Substitutions in a nanobody designed against a Nocardioides MoaD/ThiS family protein

The binder, a nanobody, covered a largely acidic surface of the Nocardioides MoaD/ThiS family protein, formed by a helix, the following loop and the start of another helix. All structures were modelled, and each reported effect on binding came from computation rather than experiment.

Target sequence: MSPESSPSSQNETQIIVRYWASARAATGVNEDRLSTDGTLSISDVRDRVLALHPDSDNLERVVASCSVLVDDEPLGRRDPSTVLVSPGQSVEFLPPFAGG

Starting binder sequence: EVQLLESGGGLVQAGDSLRLSCAASGRTDSIRIVGWFRQAPGKEREFVAAIFWRSGVTYYADSVKGRFTISRDNAKNTVYLQMNSLKPEDTAIYYCAAKGRDSTGAIRSAKSYSYWGQGTQVTVSS

Backbone model:
Amino acid sequence: MSPESSPSSQNETQIIVRYWASARAATGVNEDRLSTDGTLSISDVRDRVLALHPDSDNLERVVASCSVLVDDEPLGRRDPSTVLVSPGQSVEFLPPFAGG
Amino acid sequence: EVQLLESGGGLVQAGDSLRLSCAASGRTDSIRIVGWFRQAPGKEREFVAAIFWRSGVTYYADSVKGRFTISRDNAKNTVYLQMNSLKPEDTAIYYCAAKGRDSTGAIRSAKSYSYWGQGTQVTVSS
């Protein structure tokens, strides 16, 4: 049973990157799709995100402060250069919550 | 503390190719991004291409996408700009620039780059 032919499609060659809150404001989009033949580290994903938004003055600072989820699992204190993501997985950037 | 030296400029005809080099020296471990900018007479310096030093991720201005390729050789601390299908509009002084780990700001903004070479002239005749 696979009636999930909705418009959401997960490309086996893409990593889906989703942005929340100030990260969404800094990119101006809800998500990006990164085409890749192999794995990327989270550090590589950050570089790719910056290259997709070359006019954003604050994106580098915002993503550096974000919590990161890979397939809904928090990165935690792991070194972003050592955590790998494969095509078909998702990465989410969640800025820290601040009382307003 | 980072020195950048461009080379490879010259006079070529429209349609020709040319390869620029940017040799980095000094505290090259501080480099995050290397970019190429160009400035034609009477115009503002404009962004051409950038490469992330560690990851190799690239970004190109629309006017050169598909014709220019930026690459790096980290063993030689050198970034290259391969310029194919050159047009007279590409005539400019080409500058190499670097952003360090302490700098922020947009990749396309010259203000975000802390280190600059002296430039190399590229002239494309019809």

On the target, the first helix presented Asp44, Asp47, Arg48, Leu50 and Ala51, the loop ran from Pro54 to Asn58, and the next helix presented Glu60 and Arg61. Substitutions refer to the binder, numbered sequentially rather than by an antibody scheme. Each variant was built on and compared with the best design so far, termed the template.

Ala106Met + Arg108His altered CDR3, where Ala106 contacted target Asp55 and Asp57, and Arg108 held Pro54 and formed a salt bridge with Asp55. The variant was predicted to lose much of its affinity. No reliable complex emerged. Mostly uncharged histidine would replace that salt bridge poorly, although the bulkier methionine may also have contributed.

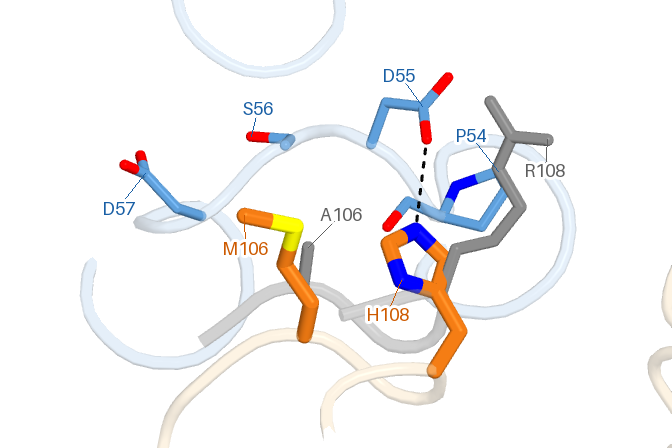
Ala106Met + Arg108His beside target Pro54 to Asp57, with old side chains gray, new ones orange and target residues blue. Each close-up shows one of several predicted models, with close polar atoms joined by dashes; some don't hold up in repeat predictions, and the text doesn't count them.

Phe52Thr + Ser55Ala + Tyr59Asn + Ala106Tyr combined CDR2 and CDR3 changes. Phe52 lay against target Asp47 and Leu50, Ser55 hydrogen-bonded to Asp47, Tyr59 rested on Pro54, and Ala106 met the loop. In the model, this variant behaved as a severely compromised binder. Its placement was uncertain, perhaps because CDR2 lost its aromatic packing and a hydrogen-bonding hydroxyl together.

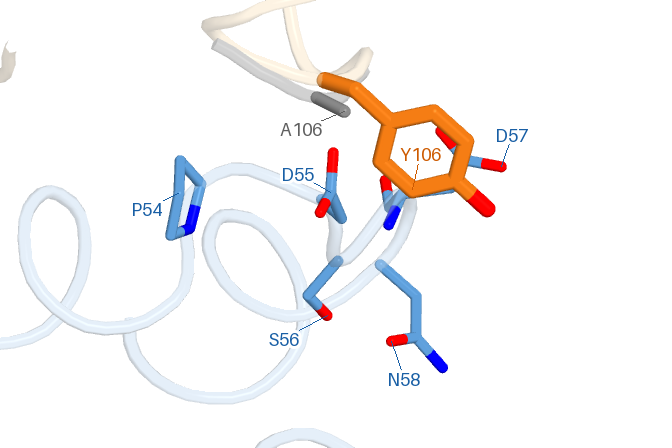
Ala106Tyr near target Pro54 to Asn58, overlaid on the template pose.

Arg54Lys + Val57Arg replaced CDR2 residues facing the first helix: Arg54 paired with target Asp44 and Asp47, and Val57 touched Asp47 and Arg48. After these substitutions, the predicted affinity was far lower. No dependable pose was found. Lysine offers fewer hydrogen bonds than arginine, and the new Arg57 may have been repelled by target Arg48.

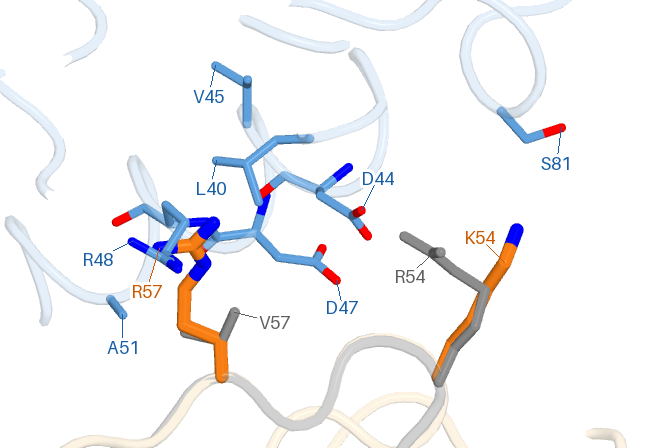
Arg54Lys + Val57Arg near target Asp44, Asp47 and Arg48, overlaid on the template pose.

Arg101Tyr changed a CDR3 residue with no consistent target contact. For this variant, predicted binding improved, and it became the template. Tyr101 only grazed target Glu60, so direct contacts did not explain the gain; an effect on CDR3 conformation was one possibility.

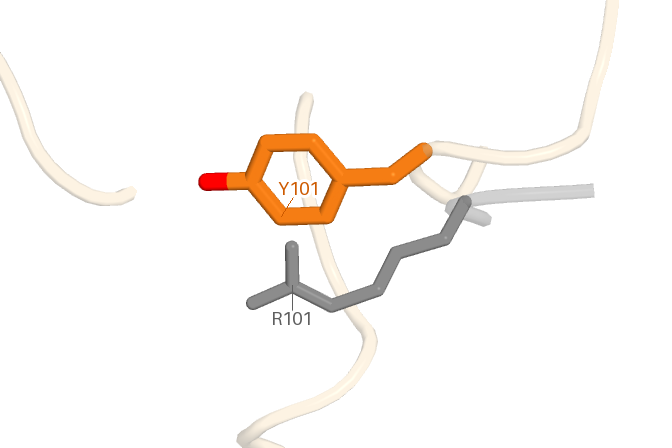
Arg101Tyr, with no target residue near enough to be drawn.

Phe52Arg + Tyr59Ile removed the aromatic rings that now covered target Asp47, Leu50 and Ala51 (Phe52) and Pro54 (Tyr59). The variant was computed to lose affinity sharply. It could not be placed reliably. A charged arginine probably suited the nonpolar Leu50 and Ala51 patch poorly, although its effect was not isolated.

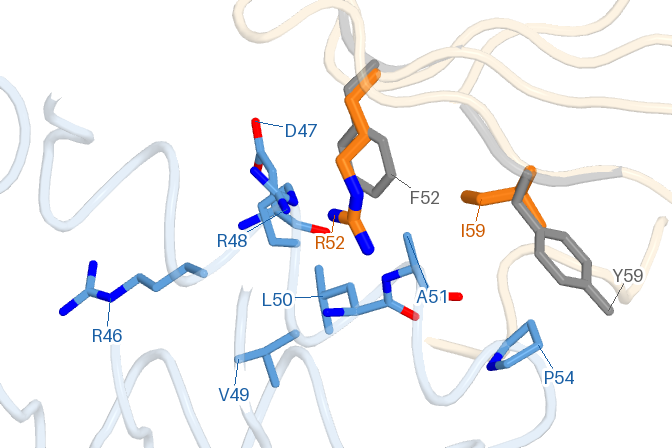
Phe52Arg + Tyr59Ile near target Asp47, Leu50, Ala51 and Pro54, overlaid on the template pose.

Ser55Asn + Lys99His + Tyr101Gly + Ile107Leu involved the Ser55 hydrogen bond to target Asp47, the Lys99 salt bridge to Glu60, the marginal Tyr101, and Ile107, which lay on Leu50 and Pro54. The variant behaved as a much weaker binder in the prediction. No convincing complex formed. Loss of the charge facing Glu60, or added flexibility from glycine, could have been responsible.

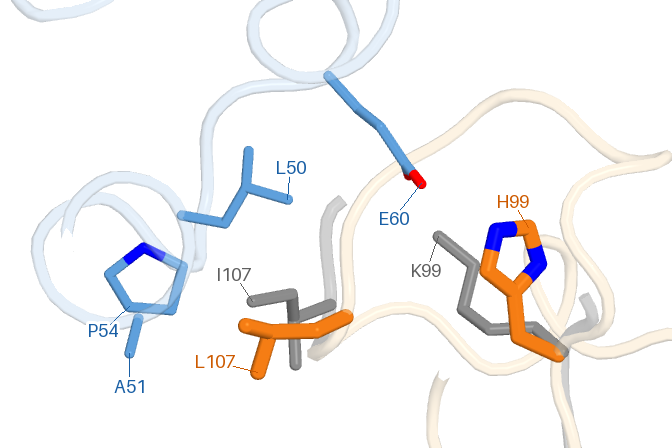
Ile107Leu + Lys99His near target Leu50, Pro54 and Glu60, overlaid on the template pose.

Ser55Asp + Tyr59Phe + Tyr101Asn + Ile107Phe changed residues that contacted target Asp47, Pro54, Glu60 and the Leu50/Pro54 pair, respectively. Afterwards, the computed affinity was about the same, and the template was retained. The binder, however, adopted a different pose. Its Asp55 met target Thr36 and Leu40 and formed a salt bridge with Arg48, Phe59 lay on Arg48 and Ala51, Asn101 on Ser81, and Phe107 on Asp47 and Ala51. Repulsion between the new carboxylate and target Asp47 may have encouraged the shift.

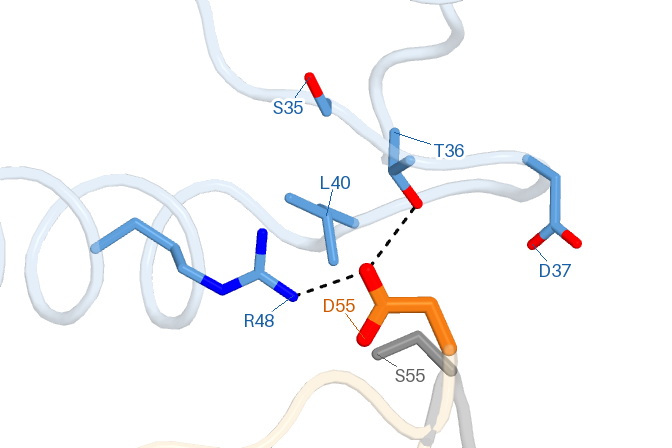
Ser55Asp near target Thr36, Leu40 and Arg48, with the previous binder overlaid on the new pose.

Lys99Arg + Ile107Leu made conservative changes in CDR3, opposite target Glu60 and Leu50/Pro54, respectively. Modelled binding improved, and this variant became the template. Arg99 kept the salt bridge, Leu107 kept the packing and backbone hydrogen bond to Pro54, and binder Tyr59 additionally reached Ala51. Preserving charge and hydrophobicity while adjusting shape may have refined the fit, but neither substitution could be credited alone.

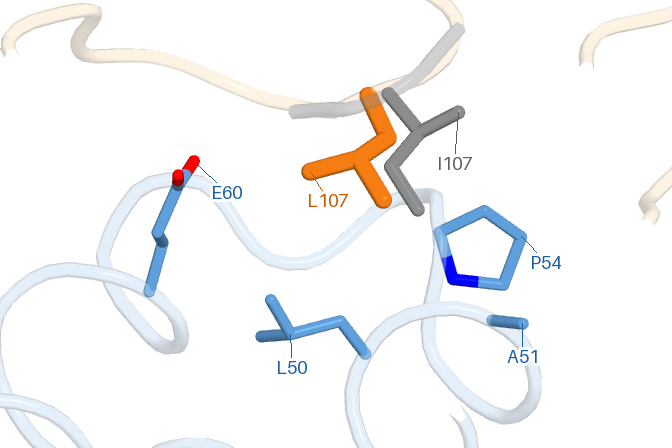
Ile107Leu near target Leu50, Ala51, Pro54 and Glu60.

Phe52Tyr added a hydroxyl to the ring lying on target Asp47, Leu50 and Ala51. The variant suffered a large loss of predicted affinity. Tyr52 still touched Asp47 and Leu50 but no longer Ala51, and binder Leu107 lost contact with Leu50. This isolated change suggested a closely fitted, nonpolar site with little room for a hydroxyl.

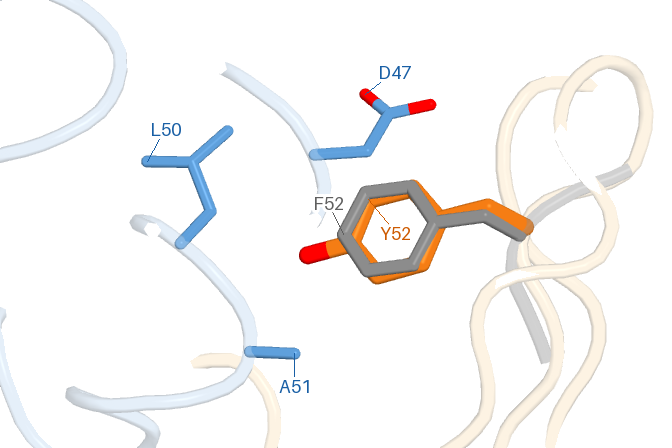
Phe52Tyr beside target Asp47, Leu50 and Ala51.

Phe52Lys + Thr104Ser + Gly105Asp + Leu107Phe altered the same ring and part of CDR3. Thr104 brushed target Arg61, Gly105 shared a backbone hydrogen bond with Asp57, and Leu107 lay on Leu50 and Pro54. The variant was modelled as a greatly compromised binder. Its pose was unresolved. Lysine on the nonpolar patch and aspartate beside target Asp57 were both plausible liabilities.

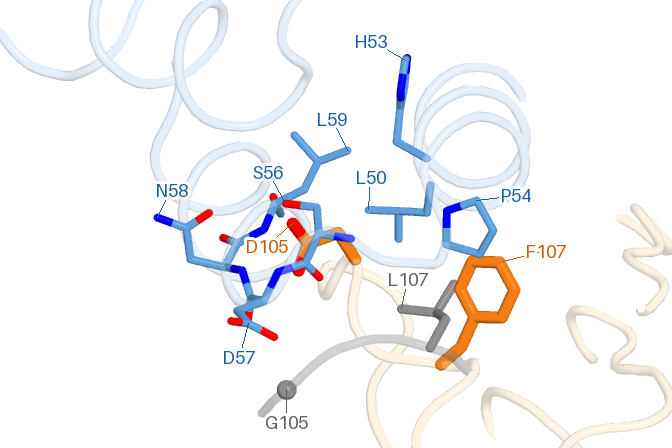
Leu107Phe + Gly105Asp near target Leu50, Pro54 and Asp57, overlaid on the template pose.

Phe52Tyr + Thr104Ser + Gly105Lys + Arg108Phe revisited the contacts with the helical patch, Arg61 and Asp57, and replaced the arginine holding target Pro54 and Asp55. After these changes, the expected affinity was much lower. No trustworthy pose was obtained. Phe52Tyr alone could have accounted for the decline, and phenylalanine at 108 could not pair with Asp55.

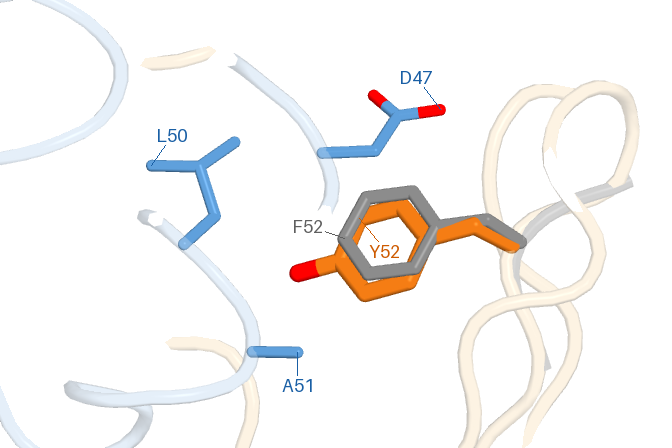
Phe52Tyr near target Asp47, Leu50 and Ala51, overlaid on the template pose.

Arg32Tyr + Arg54Ser + Asp102Arg + Thr104Pro spanned all three CDRs. Arg32, in CDR1, formed salt bridges with target Asp47 and Glu60. In this template, Arg54 only grazed Ser81, Asp102 had no consistent partner, and Thr104 brushed Arg61. Predicted binding persisted essentially unchanged, and the template was kept. Tyr32 hydrogen-bonded to Asp47 and lay against Leu50 and Glu60, Arg102 made a backbone hydrogen bond to Glu60, and Ser54 and Pro104 made no lasting contact. The new interactions may have offset the lost salt bridges.

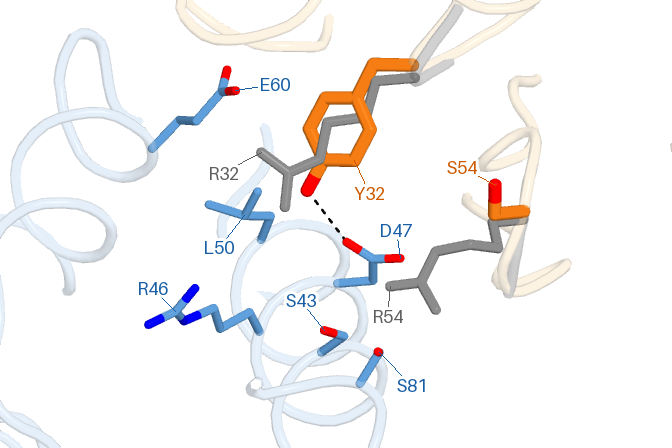
Arg32Tyr + Arg54Ser near target Asp47, Leu50, Glu60 and Ser81.

Phe52Leu + Arg54Gln + Val57Ala + Ala106Ile changed the ring on the helical patch, the arginine near target Ser81, the valine on Asp47 and Arg48, and the alanine on Asp55. The variant lost affinity heavily in the prediction. No secure pose emerged. Smaller side chains at 52 and 57 may have left gaps against the helix, while isoleucine may have crowded the loop.

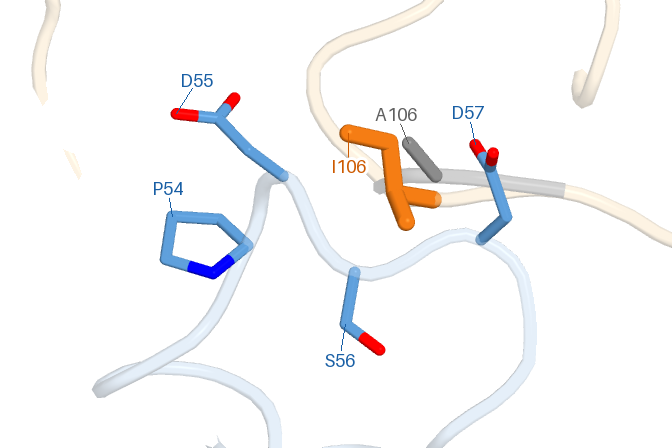
Ala106Ile near target Pro54 to Asp57, overlaid on the template pose.

Arg32Tyr alone replaced the arginine bridging target Asp47 and Glu60. The variant was predicted to bind about as well as the template, which was retained. Tyr32 hydrogen-bonded to Asp47 and rested against it, suggesting that a neutral donor with a ring could substitute for the charge here.

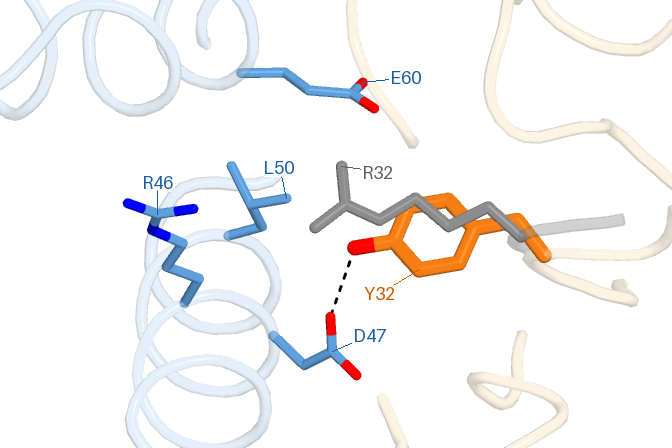
Arg32Tyr beside target Arg46, Asp47, Leu50 and Glu60.

Arg32Tyr + Tyr59Val + Arg99Lys + Gly105Ser repeated that change and altered Tyr59 on target Ala51 and Pro54, Arg99 opposite Glu60, and Gly105, whose backbone bonded to Asp57. After these substitutions, the computed affinity was higher, and the variant became the template. Tyr32 bonded to Asp47 and also touched Leu50 and Glu60, while Val59 and Lys99 preserved their predecessors' contacts. Ser105 only skimmed Asp57, and Val57 left Asp47. However, binder Thr104 gained a backbone hydrogen bond with Asn58 and packing on Arg61, and Ala106 reached Ser56. CDR3 may thus have settled more favorably along the target loop, although no single substitution could be credited.

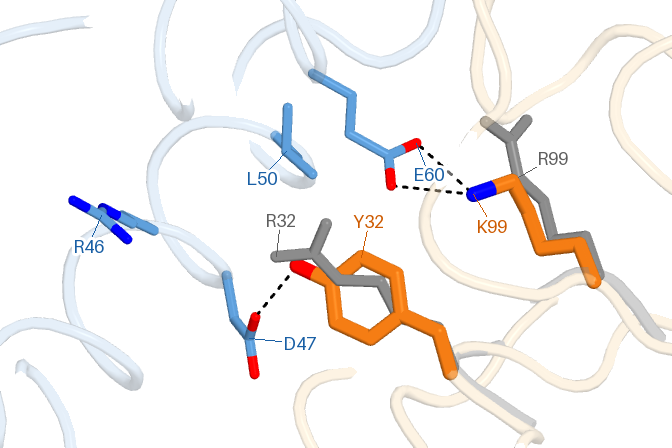
Arg32Tyr + Arg99Lys near target Asp47, Leu50 and Glu60.

Phe52Leu + Leu107Ile changed the ring on target Asp47, Leu50 and Ala51, and the leucine holding Pro54. Predicted binding deteriorated, and the template was kept. Leu52 touched only Asp47, whereas Ile107 retained Pro54 and reached Leu50. Ser105 formed a backbone bond with Asp57, but the contacts of Thr104 with Asn58 and Ala106 with Ser56 were lost. Poorer coverage of the helical patch by leucine was a likely cause.

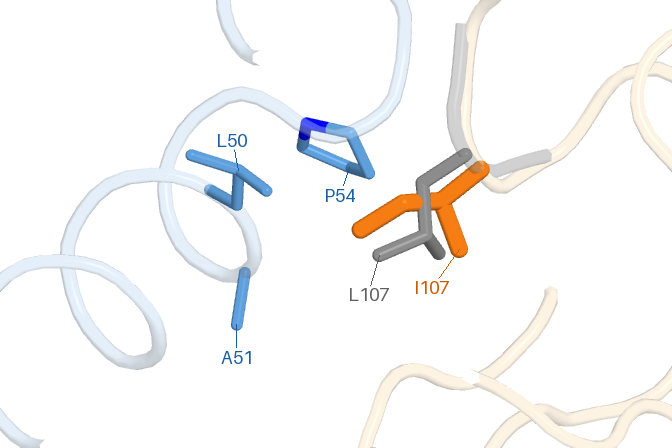
Leu107Ile beside target Leu50, Ala51 and Pro54.

The best design was therefore the last template, which carried Arg32Tyr + Tyr59Val + Arg101Tyr + Gly105Ser + Ile107Leu relative to the start. It was predicted to bind far better than the starting binder, with a confidently modelled interface.

Final binder sequence: EVQLLESGGGLVQAGDSLRLSCAASGRTDSIYIVGWFRQAPGKEREFVAAIFWRSGVTVYADSVKGRFTISRDNAKNTVYLQMNSLKPEDTAIYYCAAKGYDSTSALRSAKSYSYWGQGTQVTVSS

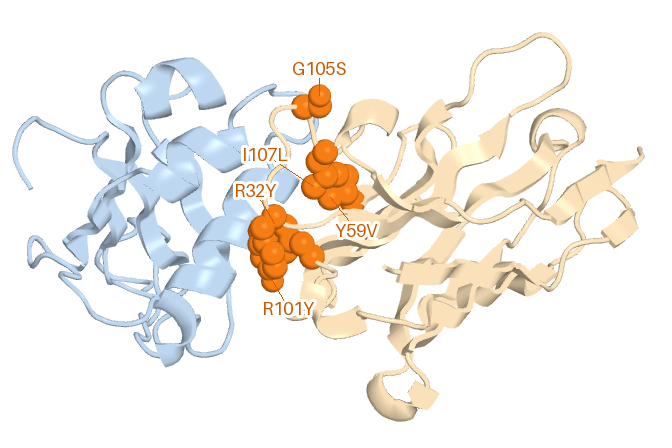
The final complex, with the target pale blue, the binder pale orange and side chains differing from the start as orange spheres.

Overall, the predictions favored a nonpolar center bordered by partners for the target's acidic residues. Phenylalanine at binder position 52 covered Leu50 and Ala51, flanked by hydrophobic Val57 on Arg48, Val59 on Ala51 and Pro54, and Leu107 on Pro54. Target Asp47 was served by the Ser55 hydroxyl and by tyrosine or arginine at 32. Lysine or arginine at 99 paired with Glu60, and Arg108 with Asp55. Arg54 bridged Asp44 and Asp47 in the final model but appeared less essential. Thr104, the small Ala106, Leu107 and Arg108 bonded to the target loop through backbone groups, and tyrosine was preferred to arginine at 101 despite little direct contact.

The predictions argued most clearly against replacing Phe52, even with tyrosine. Loss of the positive charge at 99 or 108, bulk at 106 and charge at 57 or 105 also appeared unfavorable, although these were seen only in combination with other substitutions.